Side-chain substitutions in a nanobody against a Pseudomonas DUF1493 family protein

A lysine set between two glutamates on one face of a helix was the most distinctive residue of the site on the target, a DUF1493 family protein from Pseudomonas. The structures and binding effects described here, however plausible, were computed and not measured.

Target sequence: MILASSLPDTELMKQLIELLDDEIGLPEHKSVGLHTAINLDLGCDGKDASELMEALEERFILDLVDFDPYRYFEPEGFDVFAKRRTKVRSRKVALTIGMLYQAIRQKHWNTAELERLVEKRV

Starting nanobody sequence: QVQLQESGGGLVQPGGSLRLSCAASGDIIGSYINGWYRQAPGHQRELVAVKTVGNVEFYTESVKGRFTISRDNARKMVYLQMNSLKPEDTAVYYCNAAERLRGRYDSNREEYWGQGTQVTVSS

The two are predicted to dock like this:
């Protein structure tokens, strides 16, 4: 993982994984890692995704100005007019735990930077 | 207040196995998130594994597939099963625990730590 420091706040990852479990219900018997995609691998979408992003913003004071939810999630239960005015993507980009962790560490979302982490993790 | 004590460290050959144990004591109420960390001489402490209250597991890439974190809540025990050990795994291993955070994250919050147990992987 490419992080700003080699050993960041040790509690941060624990609290992130716990929040993810609380908000979207992680599989009890499945392990997760930095490359696990909460949308594509774990099925987070719709209202659950909206509530998760809100919880992340509140818990970690995360700046989400650059975050586009329609890049990662289906717009279920969201603004119908936004769906009509925004082209719905046919294929969603992976939103990984590693991306969330890095965004929280730097306190803001940067789409291009964070998505490069996924491309480097094969 | 939680007090933690690690045991089970020792000297082992490359490819060998060890099982670390962490006994928790004190007043444990509600949530209990567990982690294992390690520190080699001259290096910073690094995350090895996490087990959430909901029993979800996270592993750092260098140990994934080789190490397994587990927990026995009734006995207040946390374990780290370490298989296929490599010389690079040589370190002091620390158990840690935290209560579930309900409010805003504060990076200055203390975690509960054990005193450490030495693992040495050498031929």
């Amino acid at each position: 993982m490419i992080l700003a420091s080699s050993l960041p706040d040790t509690e941060l990852m624990k609290q992130l994984i716990e929040l993810l479990d609380d908000e979207i219900g992680l599989p009890e018997h499945k392990s997760v890692g930095l490359h696990t995609a909460i949308n594509l691998d774990l099925g987070c979408d719709g209202k659950d995704a909206s509530e998760l992003m809100e919880a992340l913003e509140e818990r970690f004071i995360l700046d989400l100005v650059d975050f586009d939810p329609y890049r990662y999630f289906e717009p279920e239960g969201f603004d119908v007019f936004a769906k009509r005015r925004t082209k719905v993507r046919s294929r969603k980009v992976a939103l990984t735990i590693g991306m969330l962790y890095q965004a929280i560490r730097q306190k803001h979302w940067n789409t291009a930077e964070l998505e490069r982490l996924v491309e480097k993790r094969v | 207040q939680v007090q933690l004590q690690e045991s089970g460290g020792g000297l082992v050959q490359p490819g060998g196995s060890l099982r670390l144990s962490c006994a928790a004591s004190g007043d444990i109420i509600g949530s209990y998130i567990n982690g294992w960390y390690r520190q080699a001489p001259g290096h910073q402490r690094e995350l090895v594994a996490v087990k959430t209250v909901g029993n979800v597991e996270f592993y750092t890439e260098s140990v994934k597939g080789r190490f397994t974190i587990s927990r026995d809540n009734a006995r207040k025990m946390v374990y780290l099963q370490m298989n296929s050990l490599k010389p690079e795994d040589t370190a002091v291993y620390y158990c840690n625990a935290a209560e579930r955070l309900r409010g805003r994250y504060d990076s200055n919050r203390e975690e509960y730590w054990g005193q450490g147990t030495q693992v040495t992987v050498s031929s």

Numbering runs sequentially along each chain, without an antibody scheme. In the starting model, the nanobody covered the target helix bearing that lysine, K14, and its neighbours E11 and E18. CDR2 lay along the target loop around V32, while CDR3 reached target R59. Each mutant was made from the running best, initially the starting design, and compared with it.

1. Substituting I to L at position 33 and E to Q at position 111 gave higher predicted affinity. In CDR3, E111 had formed a salt bridge with target K14 but lay close to the like charge of target E11, whereas Q111 hydrogen-bonded to both. In CDR1, L33 kept the isoleucine's contact with target E18 but not with K14. Relief of repulsion was a plausible cause, although neither substitution was tested alone. Both were carried forward.

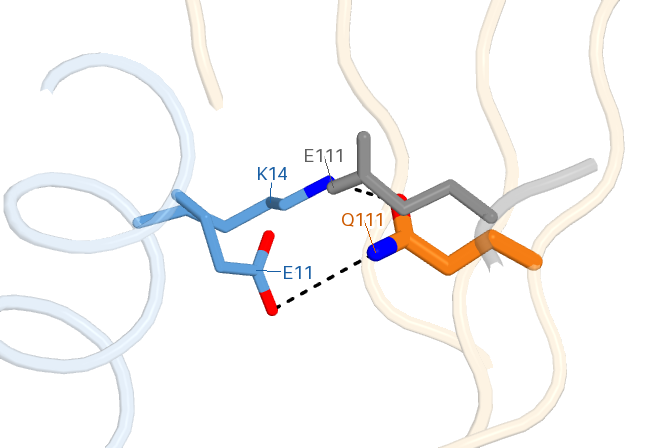
E to Q at position 111 beside target E11 and K14, with the old binder laid onto the new pose, the old side chain gray, the new one orange and target residues blue. Throughout, dashed lines are the polar contacts of just the one model drawn; only those that persist from model to model count as bonds in the text.

2. With K to H at position 51 and L to Y at position 101, predicted affinity was far lower. K51 in CDR2 had made no consistent target contact, while L101 in CDR3 had rested on target Q15 and E18, its backbone hydrogen-bonding to the latter. The mutant could not be placed reliably, so its contacts offered no explanation.

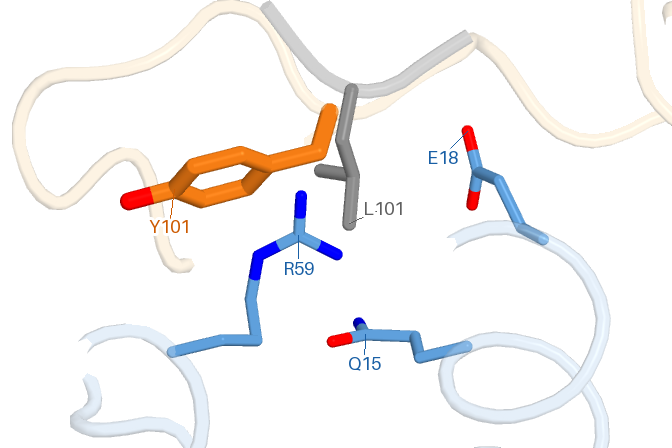
L to Y at position 101, laid onto the earlier pose, with target Q15, E18 and R59.

3. S to G at position 107 lowered predicted affinity. The backbone of this CDR3 serine had hydrogen-bonded to target Q15, whereas the glycine only grazed target L3 and L7. Binder R104 also lost a salt bridge to target E23 and a contact with A55, though binder L33 regained target K14. Glycine may have loosened the loop.

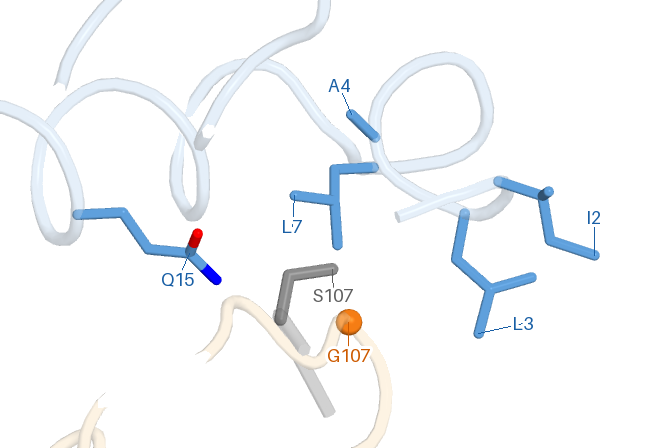
S to G at position 107, with target residues including L3, L7 and Q15.

4. Predicted affinity was higher after N to G at position 55. The CDR2 asparagine had only brushed target E28 and H29. Glycine formed a backbone-to-backbone hydrogen bond with H29, and binder E57 gained another with target K30. Because glycine permits backbone angles that other residues disfavor, it probably let the two chains pair more closely. This mutant became the running best.

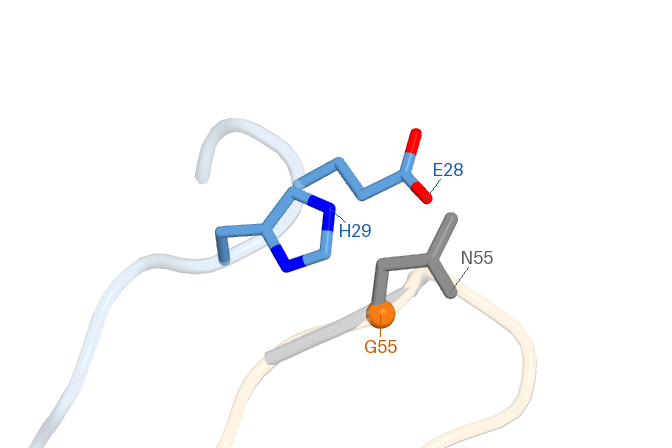
N to G at position 55, with target E28 and H29.

5. F to Y at position 58, together with R to L at position 104, left predicted affinity much lower. F58 in CDR2 had nestled among target M13, I17, V32, G33 and L34, while R104 in CDR3 had scarcely reached target R59. No dependable pose emerged. A hydroxyl may be costly to bury in the nonpolar patch around F58, but the two effects could not be separated.

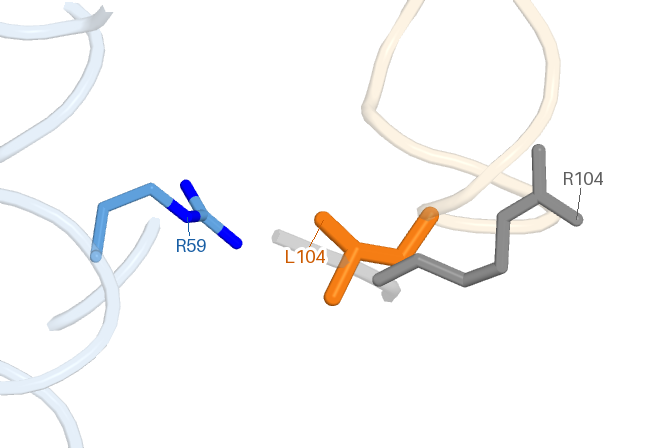
R to L at position 104, laid onto the earlier pose, with target R59.

6. The mutant combining V to L at position 56 and R to V at position 100 had higher predicted affinity. In CDR2, leucine kept the valine's contacts with target D21 and L26 and added I17, K30 and V32. In CDR3, the arginine's salt bridge to target D22 gave way to a marginal contact with E18. Elsewhere, binder Y37, E57 and K64 gained contacts with target K14, H29 and V32, respectively, while binder L101 and Y105 lost those with target E18 and E58. Fuller hydrophobic packing may have outweighed the losses, though the gain belonged to the pair. Both substitutions were kept.

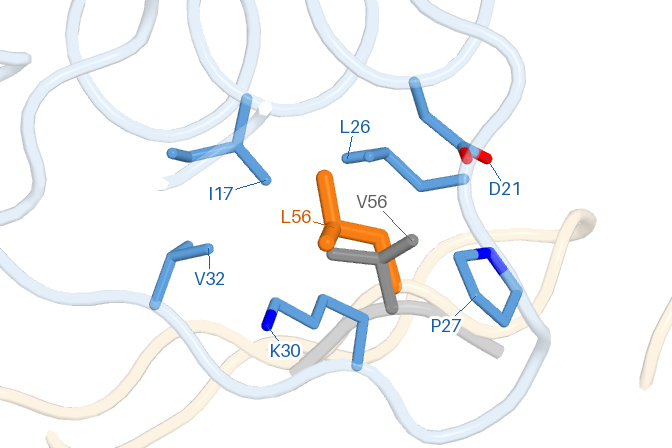
V to L at position 56, with target I17, D21, L26, P27, K30 and V32.

7. Y to R at position 105 made predicted affinity far lower. This CDR3 tyrosine had lain against target E11, L12, Q15, R59 and F60 and paired its backbone with that of R59. The mutant had no trustworthy pose. A flexible, charged side chain probably could not replace the broad ring, particularly beside the target's own arginine.

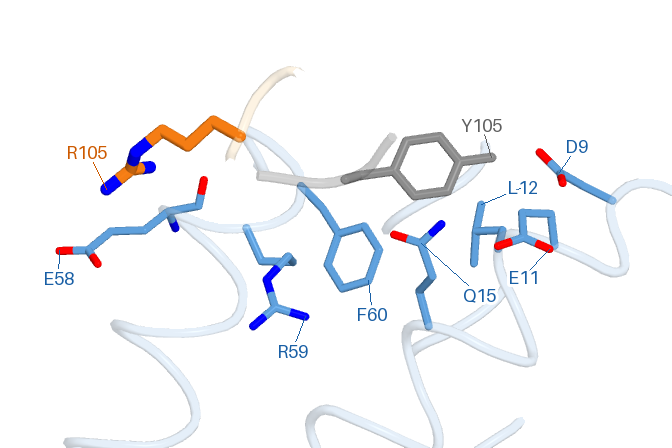
Y to R at position 105, laid onto the earlier pose, with target residues including L12, Q15, R59 and F60.

8. After L to V at position 33 and L to Y at position 56, predicted affinity was sharply lower. Binder L33 had contacted target K14 and E18, and binder L56 had fitted between target I17 and the loop bearing L26 and V32. Valine may have been too short or tyrosine too bulky, but the pose was too uncertain to tell.

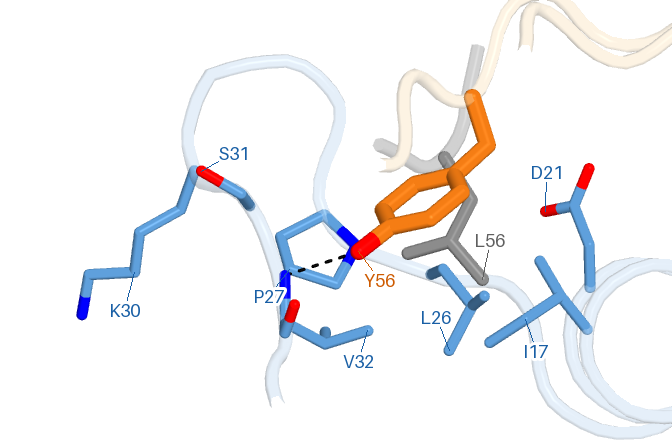
L to Y at position 56, with target residues including I17, D21, L26 and V32.

9. Pairing L to I at position 33 with S to T at position 107 resulted in much lower predicted affinity. The leucine had met target K14 and E18, and the serine had skimmed target E11 and Q15, but neither replacement held a lasting contact. The pose shifted, and binder Y37, K64 and G103 lost their interactions with target K14, G33 and R59, respectively. Isoleucine had reached the helix in the starting design, so its branched shape alone seemed an insufficient explanation.

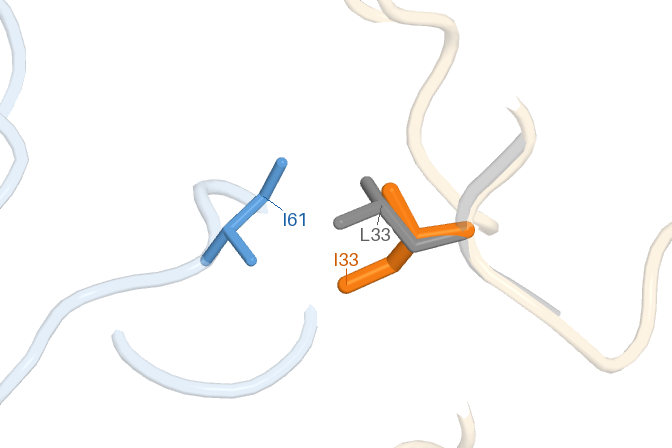
L to I at position 33, with the old binder laid onto the new pose and target I61 drawn.

10. Predicted affinity fell far lower with N to T at position 96 and L to P at position 101. In CDR3, N96 had hydrogen-bonded to target K14, and L101 had lightly touched target Q15, E18 and R59. The nanobody adopted a different pose in which neither new residue steadily engaged the target. Either the lost bond or proline's constraint on the backbone could have been responsible.

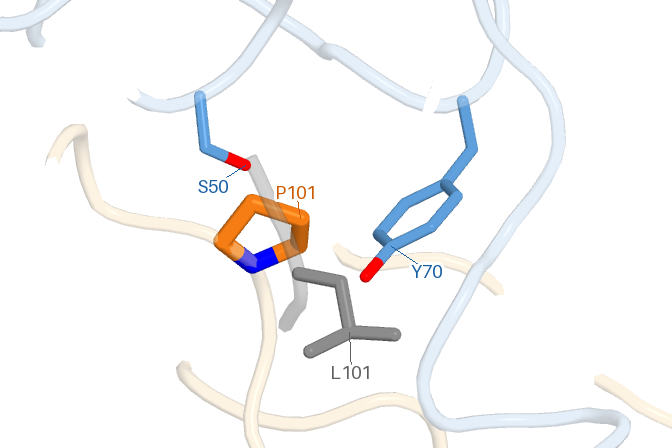
L to P at position 101, with the old binder laid onto the new pose and target S50 and Y70 drawn.

11. E to T at position 57 and L to W at position 101 gave far lower predicted affinity. E57 in CDR2 had leaned on and hydrogen-bonded to target H29, while its backbone paired with target K30 and V32. Binder L101 had been only peripheral. With no reliable placement of the mutant, disturbed pairing and crowding by tryptophan both remained conjectures.

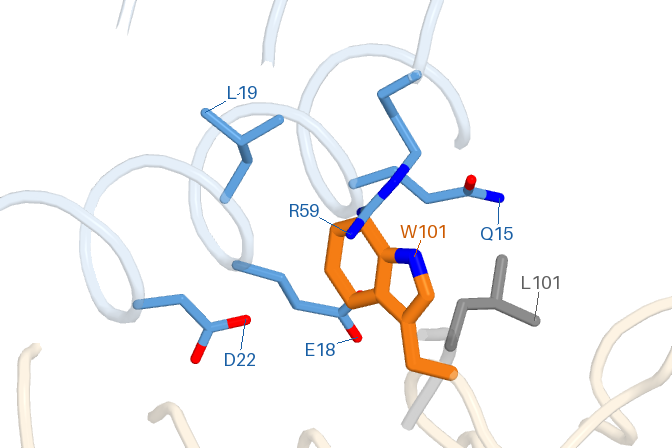
L to W at position 101, laid onto the earlier pose, with target Q15, E18, L19, D22 and R59.

12. When F to Y at position 58 accompanied L to D at position 101, predicted affinity was much lower. No convincing pose was found. Tyrosine would bring a hydroxyl to the nonpolar patch around target M13 and I17, and aspartate a like charge near target E18. Both mutants containing Y58 fared poorly, which suggested a preference for phenylalanine without isolating it.

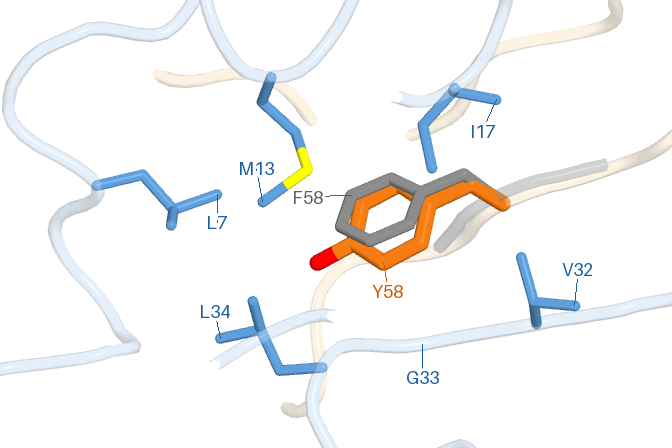
F to Y at position 58, laid onto the earlier pose, with target residues including M13, I17, V32 and L34.

13. The substitutions L to W at position 33 and V to N at position 50 greatly lowered predicted affinity. L33 in CDR1 and V50 in CDR2 had both pressed against target K14, with L33 also reaching E18. The new arrangement was unresolved. Lysine's hydrocarbon stem may suit compact nonpolar neighbours better than a large ring or a polar amide.

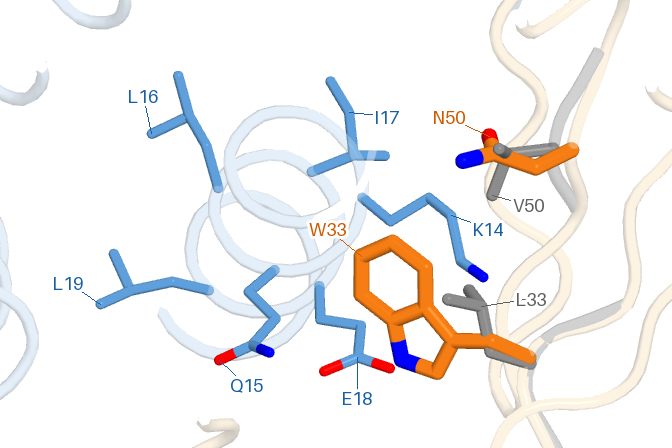
L to W at position 33 and V to N at position 50, laid onto the earlier pose, with target K14 through L19.

14. For L to G at position 33 with Y to F at position 105, predicted affinity was far lower. Glycine removed the side chain that had met target K14 and E18, while phenylalanine kept the ring that had lain by target L12 and F60 but lacked its hydroxyl. The mutant could not be positioned with confidence, and whether phenylalanine alone would serve remained unknown.

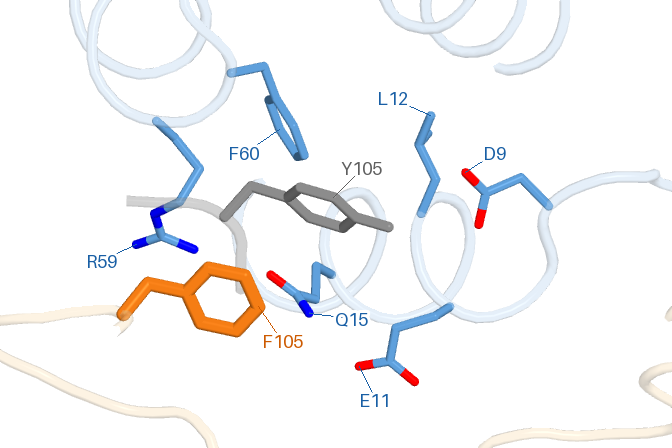
Y to F at position 105, laid onto the earlier pose, with target D9, E11, L12, Q15, R59 and F60.

15. L to H at position 56 and R to F at position 104 led to much lower predicted affinity. Binder L56 had contacted a partly hydrophobic surface including target I17, L26 and V32, and binder R104 had rested on target I61. Histidine may have been too polar for the leucine's place, but without a credible pose neither substitution could be singled out.

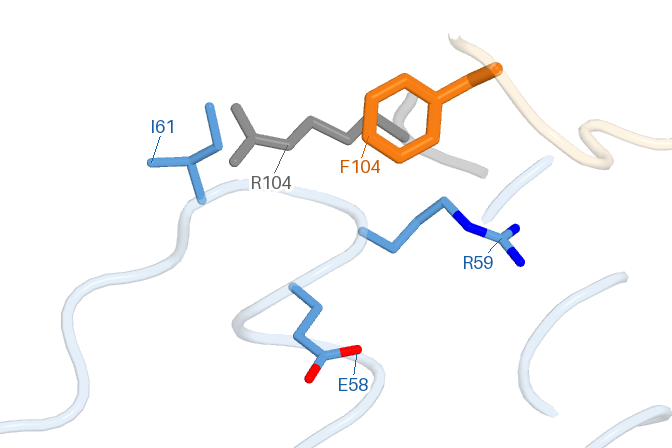
R to F at position 104, laid onto the earlier pose, with target E58, R59 and I61.

Mutant 6 was the best design overall, with a confidently modelled interface and far higher predicted affinity than the start. It carried I to L at position 33, N to G at 55, V to L at 56, R to V at 100 and E to Q at 111.

Final nanobody sequence: QVQLQESGGGLVQPGGSLRLSCAASGDIIGSYLNGWYRQAPGHQRELVAVKTVGGLEFYTESVKGRFTISRDNARKMVYLQMNSLKPEDTAVYYCNAAEVLRGRYDSNREQYWGQGTQVTVSS

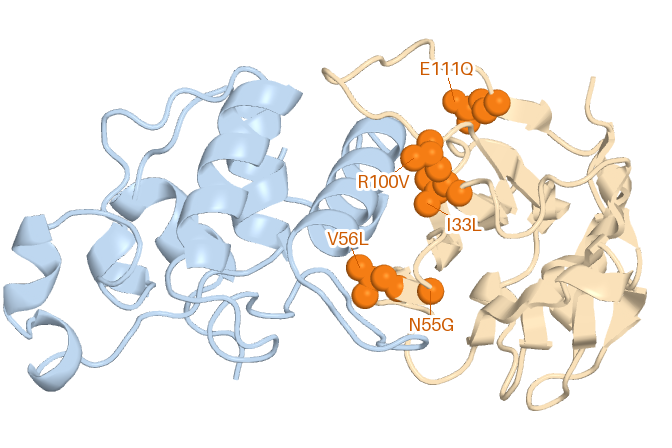
The whole final complex, with the target pale blue, the binder pale orange and side chains that differ from the start as orange spheres.

The predictions favored a binder that engaged three parts of this target. Around target K14, they favored compact nonpolar side chains at binder positions 33 and 50 and neutral hydrogen-bonding partners at 37, 96 and 111, with binder R109 bridging target E11 and E18. Along the target loop from H29 to L34, they favored CDR2 backbone pairing, with glycine at 55 beside the hydrophobic L56 and F58. Near target L12 and F60, they favored tyrosine at binder position 105.

Single substitutions argued against arginine at binder position 105 and glycine at 107. Paired substitutions argued, less conclusively, against large size changes at 33, polar rings at 56 or 58, an acid at 111, and replacing L101 or R104, even though those two residues made only modest contact with the target.